# A minibinder against a coral glucosidase 2 subunit beta-like protein

The starting design is a 75-residue helical minibinder that sits against a loop-rich surface of its target, a glucosidase 2 subunit beta-like protein from Scleractinia. All structures and binding effects described here come from a computer model, not from measurement.

Target sequence: MAAFQCMSRVKYFSLVFLLLRLFSSYVASASSIRGVAVTMLPFYDPAKDFTCLDGSLSVPFSSVNDDYCDCADGTDEPGTSACSDGKYHCTNAGFRPLNIPSSRVNDGICDCCDGSDEYDSAANCPNTCKELYKELYQKQREEAEVEKQVSECSLLCNQSRVLHHAIHC

Starting binder sequence: GSSEFERKKAAILARISRIMDENPELTKDEHLAILEGMMREAGLNHAQVKEVVKEWNKIYRPFNVRENAKAQAAQ

Structure prediction before any mutation:
Amino acid sequence: MAAFQCMSRVKYFSLVFLLLRLFSSYVASASSIRGVAVTMLPFYDPAKDFTCLDGSLSVPFSSVNDDYCDCADGTDEPGTSACSDGKYHCTNAGFRPLNIPSSRVNDGICDCCDGSDEYDSAANCPNTCKELYKELYQKQREEAEVEKQVSECSLLCNQSRVLHHAIHC
Amino acid sequence: GSSEFERKKAAILARISRIMDENPELTKDEHLAILEGMMREAGLNHAQVKEVVKEWNKIYRPFNVRENAKAQAAQ
Repeated sequence: MAAFQCMSRVKYFSLVFLLLRLFSSYVASASSIRGVAVTMLPFYDPAKDFTCLDGSLSVPFSSVNDDYCDCADGTDEPGTSACSDGKYHCTNAGFRPLNIPSSRVNDGICDCCDGSDEYDSAANCPNTCKELYKELYQKQREEAEVEKQVSECSLLCNQSRVLHHAIHC
Repeated sequence: GSSEFERKKAAILARISRIMDENPELTKDEHLAILEGMMREAGLNHAQVKEVVKEWNKIYRPFNVRENAKAQAAQ
């Protein structure tokens, strides 16, 4: 009886571990669609036909990013320049996200600070997002120090004015 | 069949490429409208239209990069 219960617990741990590994593998293989924000990924399920986000048309999922514009809203081509009205999402990890017109994808100009919009052109777009964040952070610290000095000056001026009025008013 | 479509595709792509070189000021949408007219005149079905447009986009991207580079150099 005790040996059987011990083996049952080992089987439960092995089953849970196996299920976790299968779930992890599934999640990793379905992780991203070029030009799509992480928050929008639920609309891009590879196991289903793709429906334009305006609801106007459904196409095979193989039509997503296939360099032919099917959707009037451009949502079947978030990672190419095939649609005139499409948007491309720059994740810009370490700085801030940016949406650009998808017409700028592979146009030879670096629009995303992470360089992701130029994945198949001759342009060399380095990732500058960390440098941009450092510049923003330093500017914010400098502005906060100036504001602190102004507030301290205003307080001293008010204290001097109040003391003066109390004595001479 | 297949051979006839390949000849039509090659002729259409060659013609639009010349128009692009001669009219670089036209937008992508304007060039696409011209290409669509050619494909309609040739009687291409939807699958054939899709294939021609995909091949055209492979030609259009390097053309657009060159035109953007010219614009930056002129500044």

The binder makes most of its contacts through helix 3. Its Lys50 forms salt bridges with target Asp66 and Asp70, hydrogen bonds to Ser63 and lies against Tyr68. Binder His46, Val53 and Lys54 also touch that tyrosine, and Lys54 pairs with Asp66. Further along, binder Asn57 hydrogen bonds to the backbone of target Asp67, while Arg61 pairs with its side chain.

Toward the end of the helix, binder Val65 rests on target Asp107 and Gly108, and Asn68 bonds to the Asp107 backbone and touches Ile109. From helix 2, Lys28 reaches the backbone of target Ser81.

Each mutant is made from, and compared with, the best design so far, called the template. Changes are always in the binder.

## Lys50 to Trp

Changing Lys50 to Trp makes the design far less likely to bind, by the model. The mutant has no reliable placement on the target. Lysine holds a positive charge between target Asp66 and Asp70, and a bulky, neutral indole probably cannot stand in for it. The template keeps Lys50.

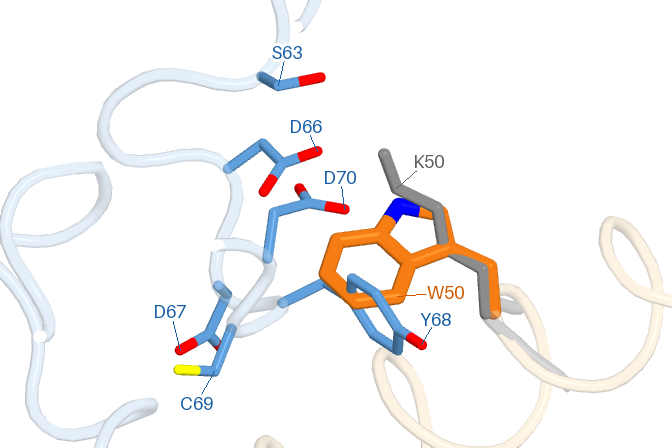
Lys50 to Trp, laid onto the template's pose near target Ser63, Asp66, Tyr68 and Asp70, with the old side chain gray, the new one orange and target residues blue. The close-ups each come from a single predicted structure, whose polar contacts are dashed; some don't hold up in repeat predictions, and the text doesn't count them.

## Lys54 to Arg and Asn68 to His

With Lys54 changed to Arg and Asn68 to His, predicted affinity decreases. Arg54 lies against target Asp66 and Asp67 but lacks lysine's salt bridge to Asp66 and its contact with Tyr68. His68 has no lasting contact, where asparagine held Asp107 and Ile109.

Elsewhere, binder Asn57 and Val65 lose some packing, and Asp29 gains a hydrogen bond to target Ser84. Either change could be responsible for the decrease, and neither is kept.

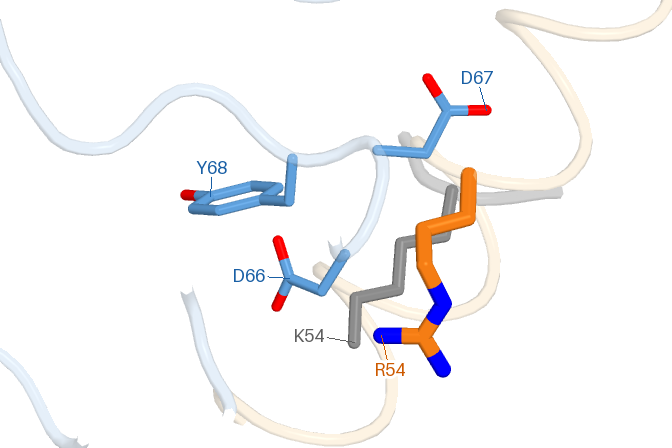
Lys54 to Arg beside target Asp66, Asp67 and Tyr68.

## Lys50 to Leu and Val53 to Ser

Lys50 to Leu together with Val53 to Ser is predicted to be very harmful. The model finds no convincing complex. Leucine cannot pair with the target's aspartates, and serine offers target Tyr68 less nonpolar surface than valine does. Both losses are plausible causes, and the template stays as it is.

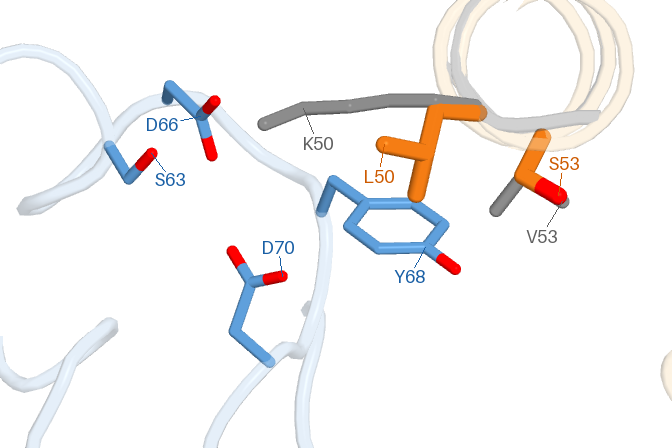
Lys50 to Leu and Val53 to Ser, laid onto the template's pose near target Ser63, Asp66, Tyr68 and Asp70.

## Asn64 to Gln

The modelled interaction gets weaker when Asn64 becomes Gln. Both amides only graze target Asp107, and the mutant even gains the bond from binder Asp29 to target Ser84. The contacts do not explain the result. Asn64 stays.

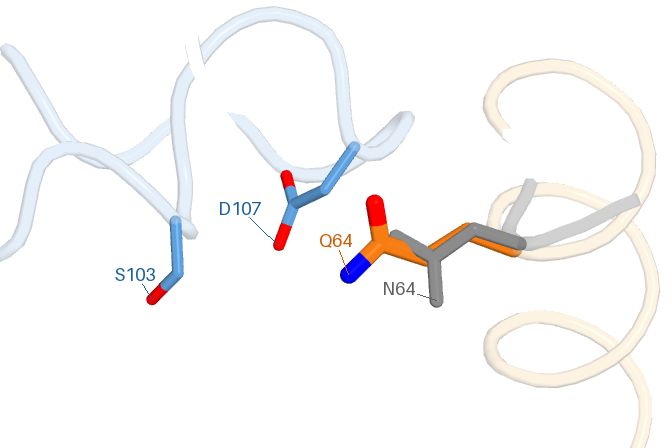
Asn64 to Gln near target Ser103 and Asp107.

## Asn68 to His

On its own, Asn68 to His is expected to hurt. The hydrogen bond to the backbone of target Asp107 disappears, the ring only brushes Ile109, and binder Val65 comes off Gly108. The bond from Asp29 to target Ser84 appears again.

A compact amide seems to fit this loop better than an imidazole. This change may also account for the decrease in the earlier double mutant, leaving the effect of Arg54 unknown. The template retains Asn68.

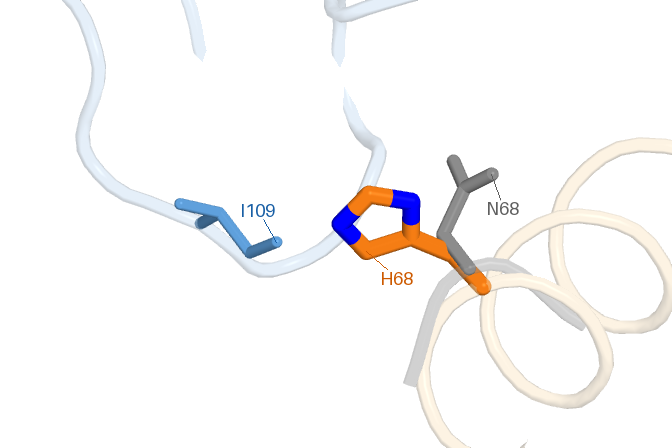
Asn68 to His beside target Ile109, with the old binder laid onto the new pose.

## Leu26 to Lys

Predicted affinity increases when Leu26 is changed to Lys. The position lies in a binder loop, and neither side chain makes a lasting contact with the target, so the contacts offer no explanation. Added positive charge may suit an acidic target surface at a distance, but that is conjecture. Lys26 joins the template.

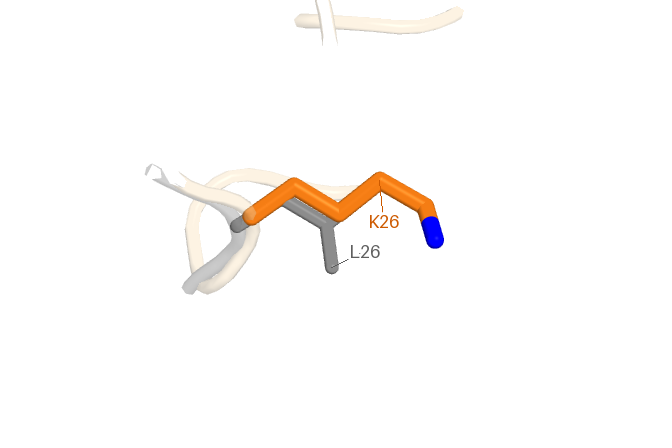
Leu26 to Lys, with no target residue close enough to be drawn.

## Arg61 to Val

Changing Arg61 to Val greatly weakens the modelled interaction. The salt bridge to target Asp67 is gone, and the short valine only skims Ser81 and Asn106.

Contacts shift along the helix as well. Binder His46 leaves target Tyr68, Lys50 loses Asp70, Asn57 moves its packing from Asp67 to Ala82, and Lys54 now touches Asp67. This suggests that arginine's reach and charge help set the position of the whole helix. Arg61 is retained.

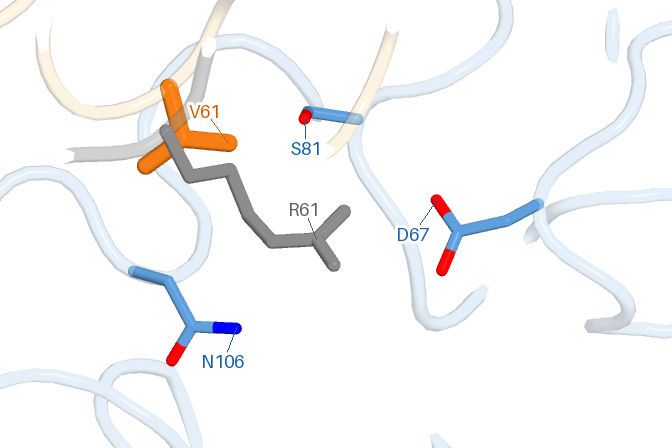
Arg61 to Val near target Asp67, Ser81 and Asn106.

## Lys50 to His

Lys50 to His is expected to hurt a great deal. No dependable binding mode emerges. Histidine can hydrogen bond, but it is shorter than lysine and mostly uncharged at neutral pH, so polarity alone appears insufficient beside target Asp66 and Asp70. The change is dropped.

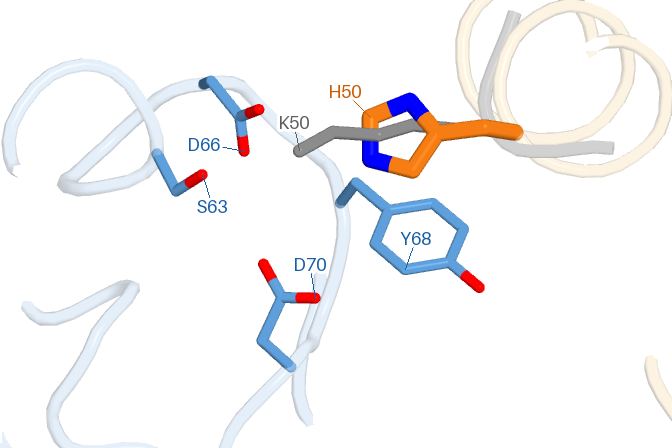
Lys50 to His with target Ser63, Asp66, Tyr68 and Asp70.

## Lys50 to Met

With Met in place of Lys50, predicted affinity decreases sharply. Again the model cannot place the binder with confidence. Methionine is long and flexible like lysine and could in principle lie along target Tyr68, but it has no charged tip. Taken with Trp and His, it points to positive charge as the likely requirement here. Lys50 remains.

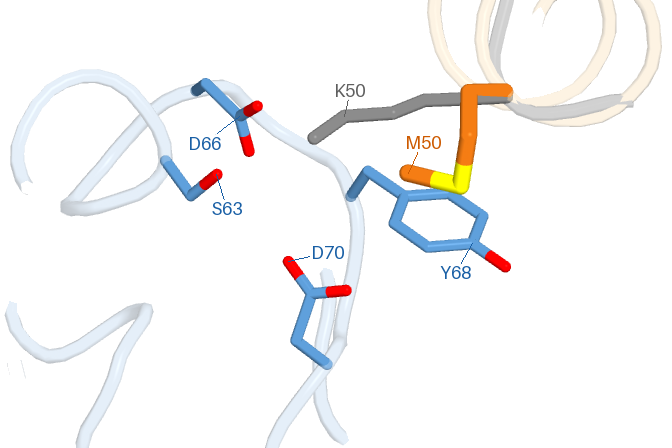
Lys50 to Met, laid onto the template's pose near target Ser63, Asp66, Tyr68 and Asp70.

## Lys54 to Gln

Changing Lys54 to Gln makes the design more likely to bind, by the model. Glutamine keeps the contact with target Tyr68 and trades the salt bridge with Asp66 for a hydrogen bond to that residue's backbone. Binder Lys50 also loses its salt bridge to Asp70.

Since Lys50 already pairs with Asp66, another charge there may add less than an amide that holds the loop's main chain. Gln54 is carried forward alongside Lys26.

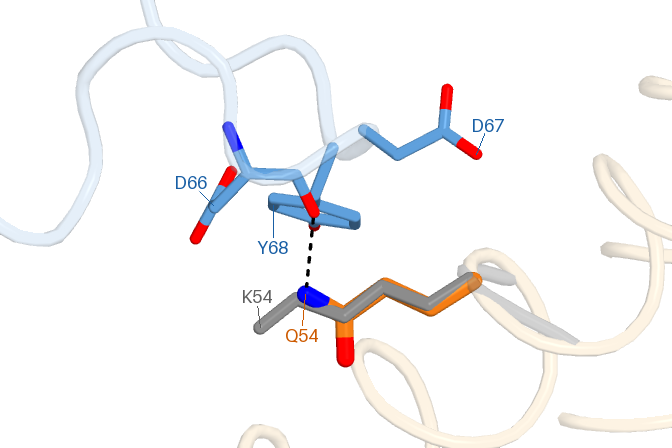
Lys54 to Gln beside target Asp66, Asp67 and Tyr68.

## Thr27 to Ser

Thr27 to Ser is predicted to be harmless, leaving the design about level with the template. Neither residue at this loop position keeps in contact with the target, which fits the small effect of removing a methyl group. The template keeps Thr27.

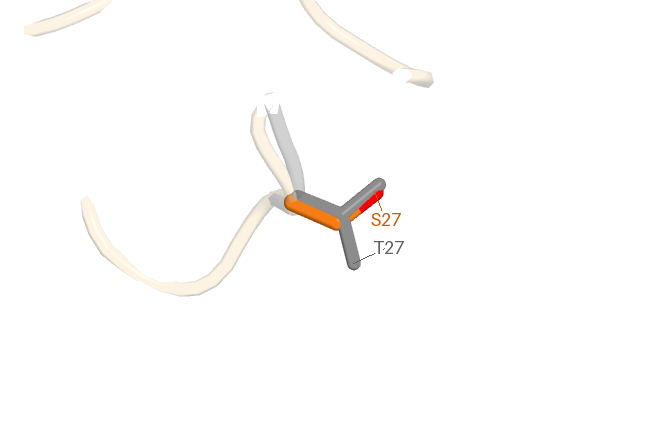
Thr27 to Ser, with no target residue near enough to be drawn.

## Val53 to Leu and Arg61 to Tyr

Combining Val53 to Leu with Arg61 to Tyr leaves the design much less likely to bind, by the model. Its position on the target becomes uncertain. Tyrosine cannot replace arginine's salt bridge to target Asp67, and the larger leucine may crowd Tyr68. The Val61 mutant makes the lost charge a reasonable suspect, but the two effects are not separated. Neither change is adopted.

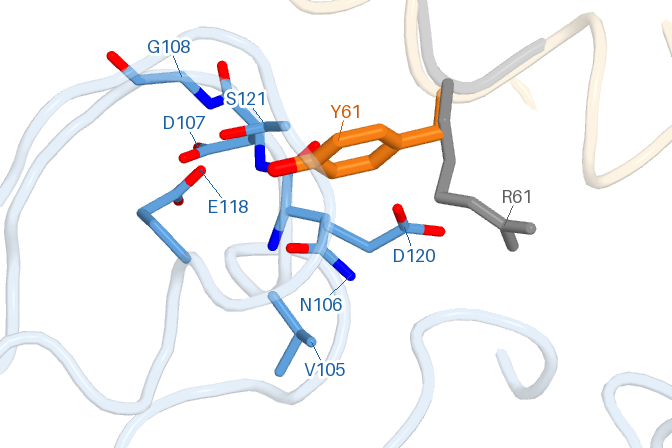
Arg61 to Tyr, laid onto the template's pose near target Val105, Asn106, Asp107, Gly108 and Glu118.

## Asn57 to Leu and Asn68 to Leu

The modelled interaction gets much weaker when Asn57 and Asn68 both become Leu. No well-defined complex results. In the template, these amides bond to the backbone of target Asp67 and Asp107, respectively. Leucine is similar in size, but its side chain cannot hydrogen bond, so it would probably leave those backbone groups without partners. The share of each change is unknown, and both asparagines stay.

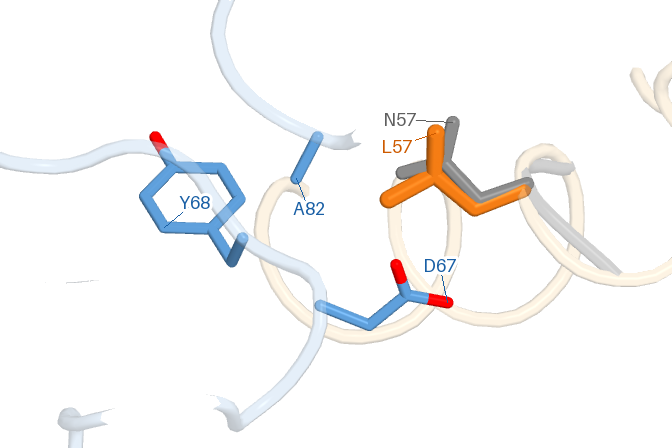
Asn57 to Leu, laid onto the template's pose near target Asp67, Tyr68 and Ala82.

## Glu30 to Gln and Pro62 to Gly

Glu30 to Gln together with Pro62 to Gly is predicted to be helpful. Neither position has a persistent target contact before or after. Binder Asn57 even loses its packing on target Asp67, as does Val65 on Gly108, so the contacts do not account for the gain.

Removing a negative charge from helix 2 might suit the acidic site, and replacing proline might let helix 3 settle differently, but neither change is tested alone. Both enter the template.

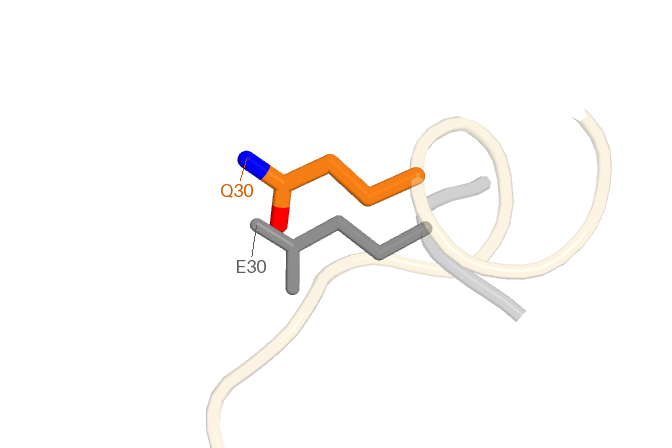
Glu30 to Gln, with no target residue within drawing range.

## Asn57 to Gln and Lys58 to Glu

Predicted affinity decreases with Asn57 changed to Gln and Lys58 to Glu. The longer Gln57 rests on target Asp67 and Ala82 but misses asparagine's hydrogen bond to the Asp67 backbone. Glu58 loses lysine's slight contact with Asp67 and brings negative charge near an acidic loop. Either could contribute, and the template is unchanged.

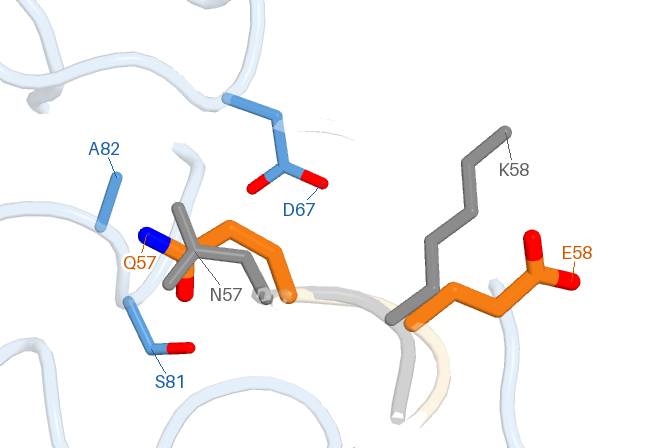
Asn57 to Gln and Lys58 to Glu near target Asp67, Ser81 and Ala82.

## Gln54 to Tyr

Changing Gln54 to Tyr is expected to hurt severely. The model no longer docks the binder reliably. Glutamine bonds to the backbone of target Asp66 while lying against Tyr68, and a rigid aromatic ring is probably too bulky to do the same. Gln54 stays.

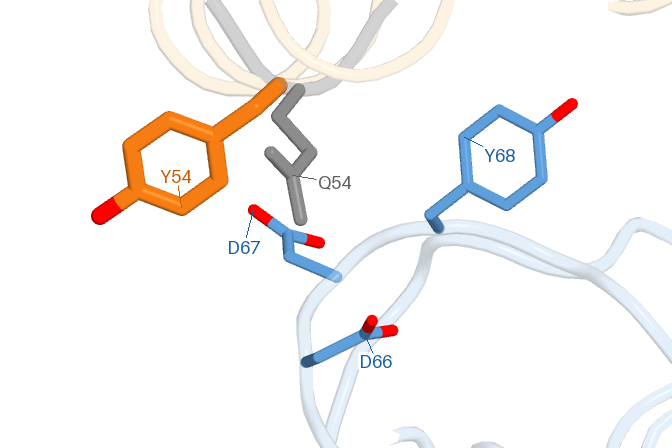
Gln54 to Tyr with target Asp66, Asp67 and Tyr68.

## The final design

The best design carries Leu26 to Lys, Glu30 to Gln, Lys54 to Gln and Pro62 to Gly. By the model, it is far more likely to bind than the starting design, and its interface is predicted with confidence.

Final binder sequence: GSSEFERKKAAILARISRIMDENPEKTKDQHLAILEGMMREAGLNHAQVKEVVQEWNKIYRGFNVRENAKAQAAQ

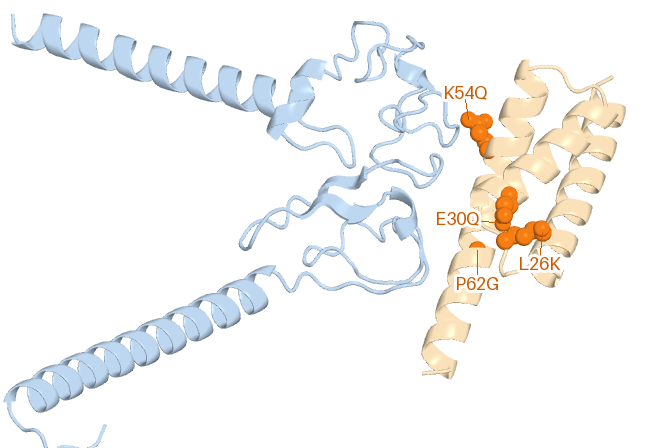
The whole final complex, with the target pale blue, the binder pale orange and side chains that differ from the start as orange spheres.

## What this target wants from a binder

The predictions favor a helix that meets the target's acidic loops with well-placed positive charges and amides. Binder Lys50 pairs with target Asp66, and Arg61 with Asp67. Every mutant that replaces either is predicted to be far worse, although the bridge from Lys50 to Asp70 appears dispensable.

Amides suit the exposed target backbone, with binder Gln54 bonding to Asp66, Asn57 to Asp67 and Asn68 to Asp107. In the final design, Asn68 also bonds to the Asp107 side chain and touches Ile109.

Target Tyr68 is covered by binder Val53, Lys50 and Gln54, though Val53 is never changed alone. Binder Val65 on target Asp107, Lys28 on Ser81 and Asp29 on Ser84 complete the interface. Away from it, the model favors Lys26 and the pair of Gln30 and Gly62, for reasons that remain unclear.

The predictions argue against uncharged residues at binder positions 50 and 61, Tyr at 54, Gln at 64, His at 68, and replacing the asparagines at 57 and 68 together with leucine.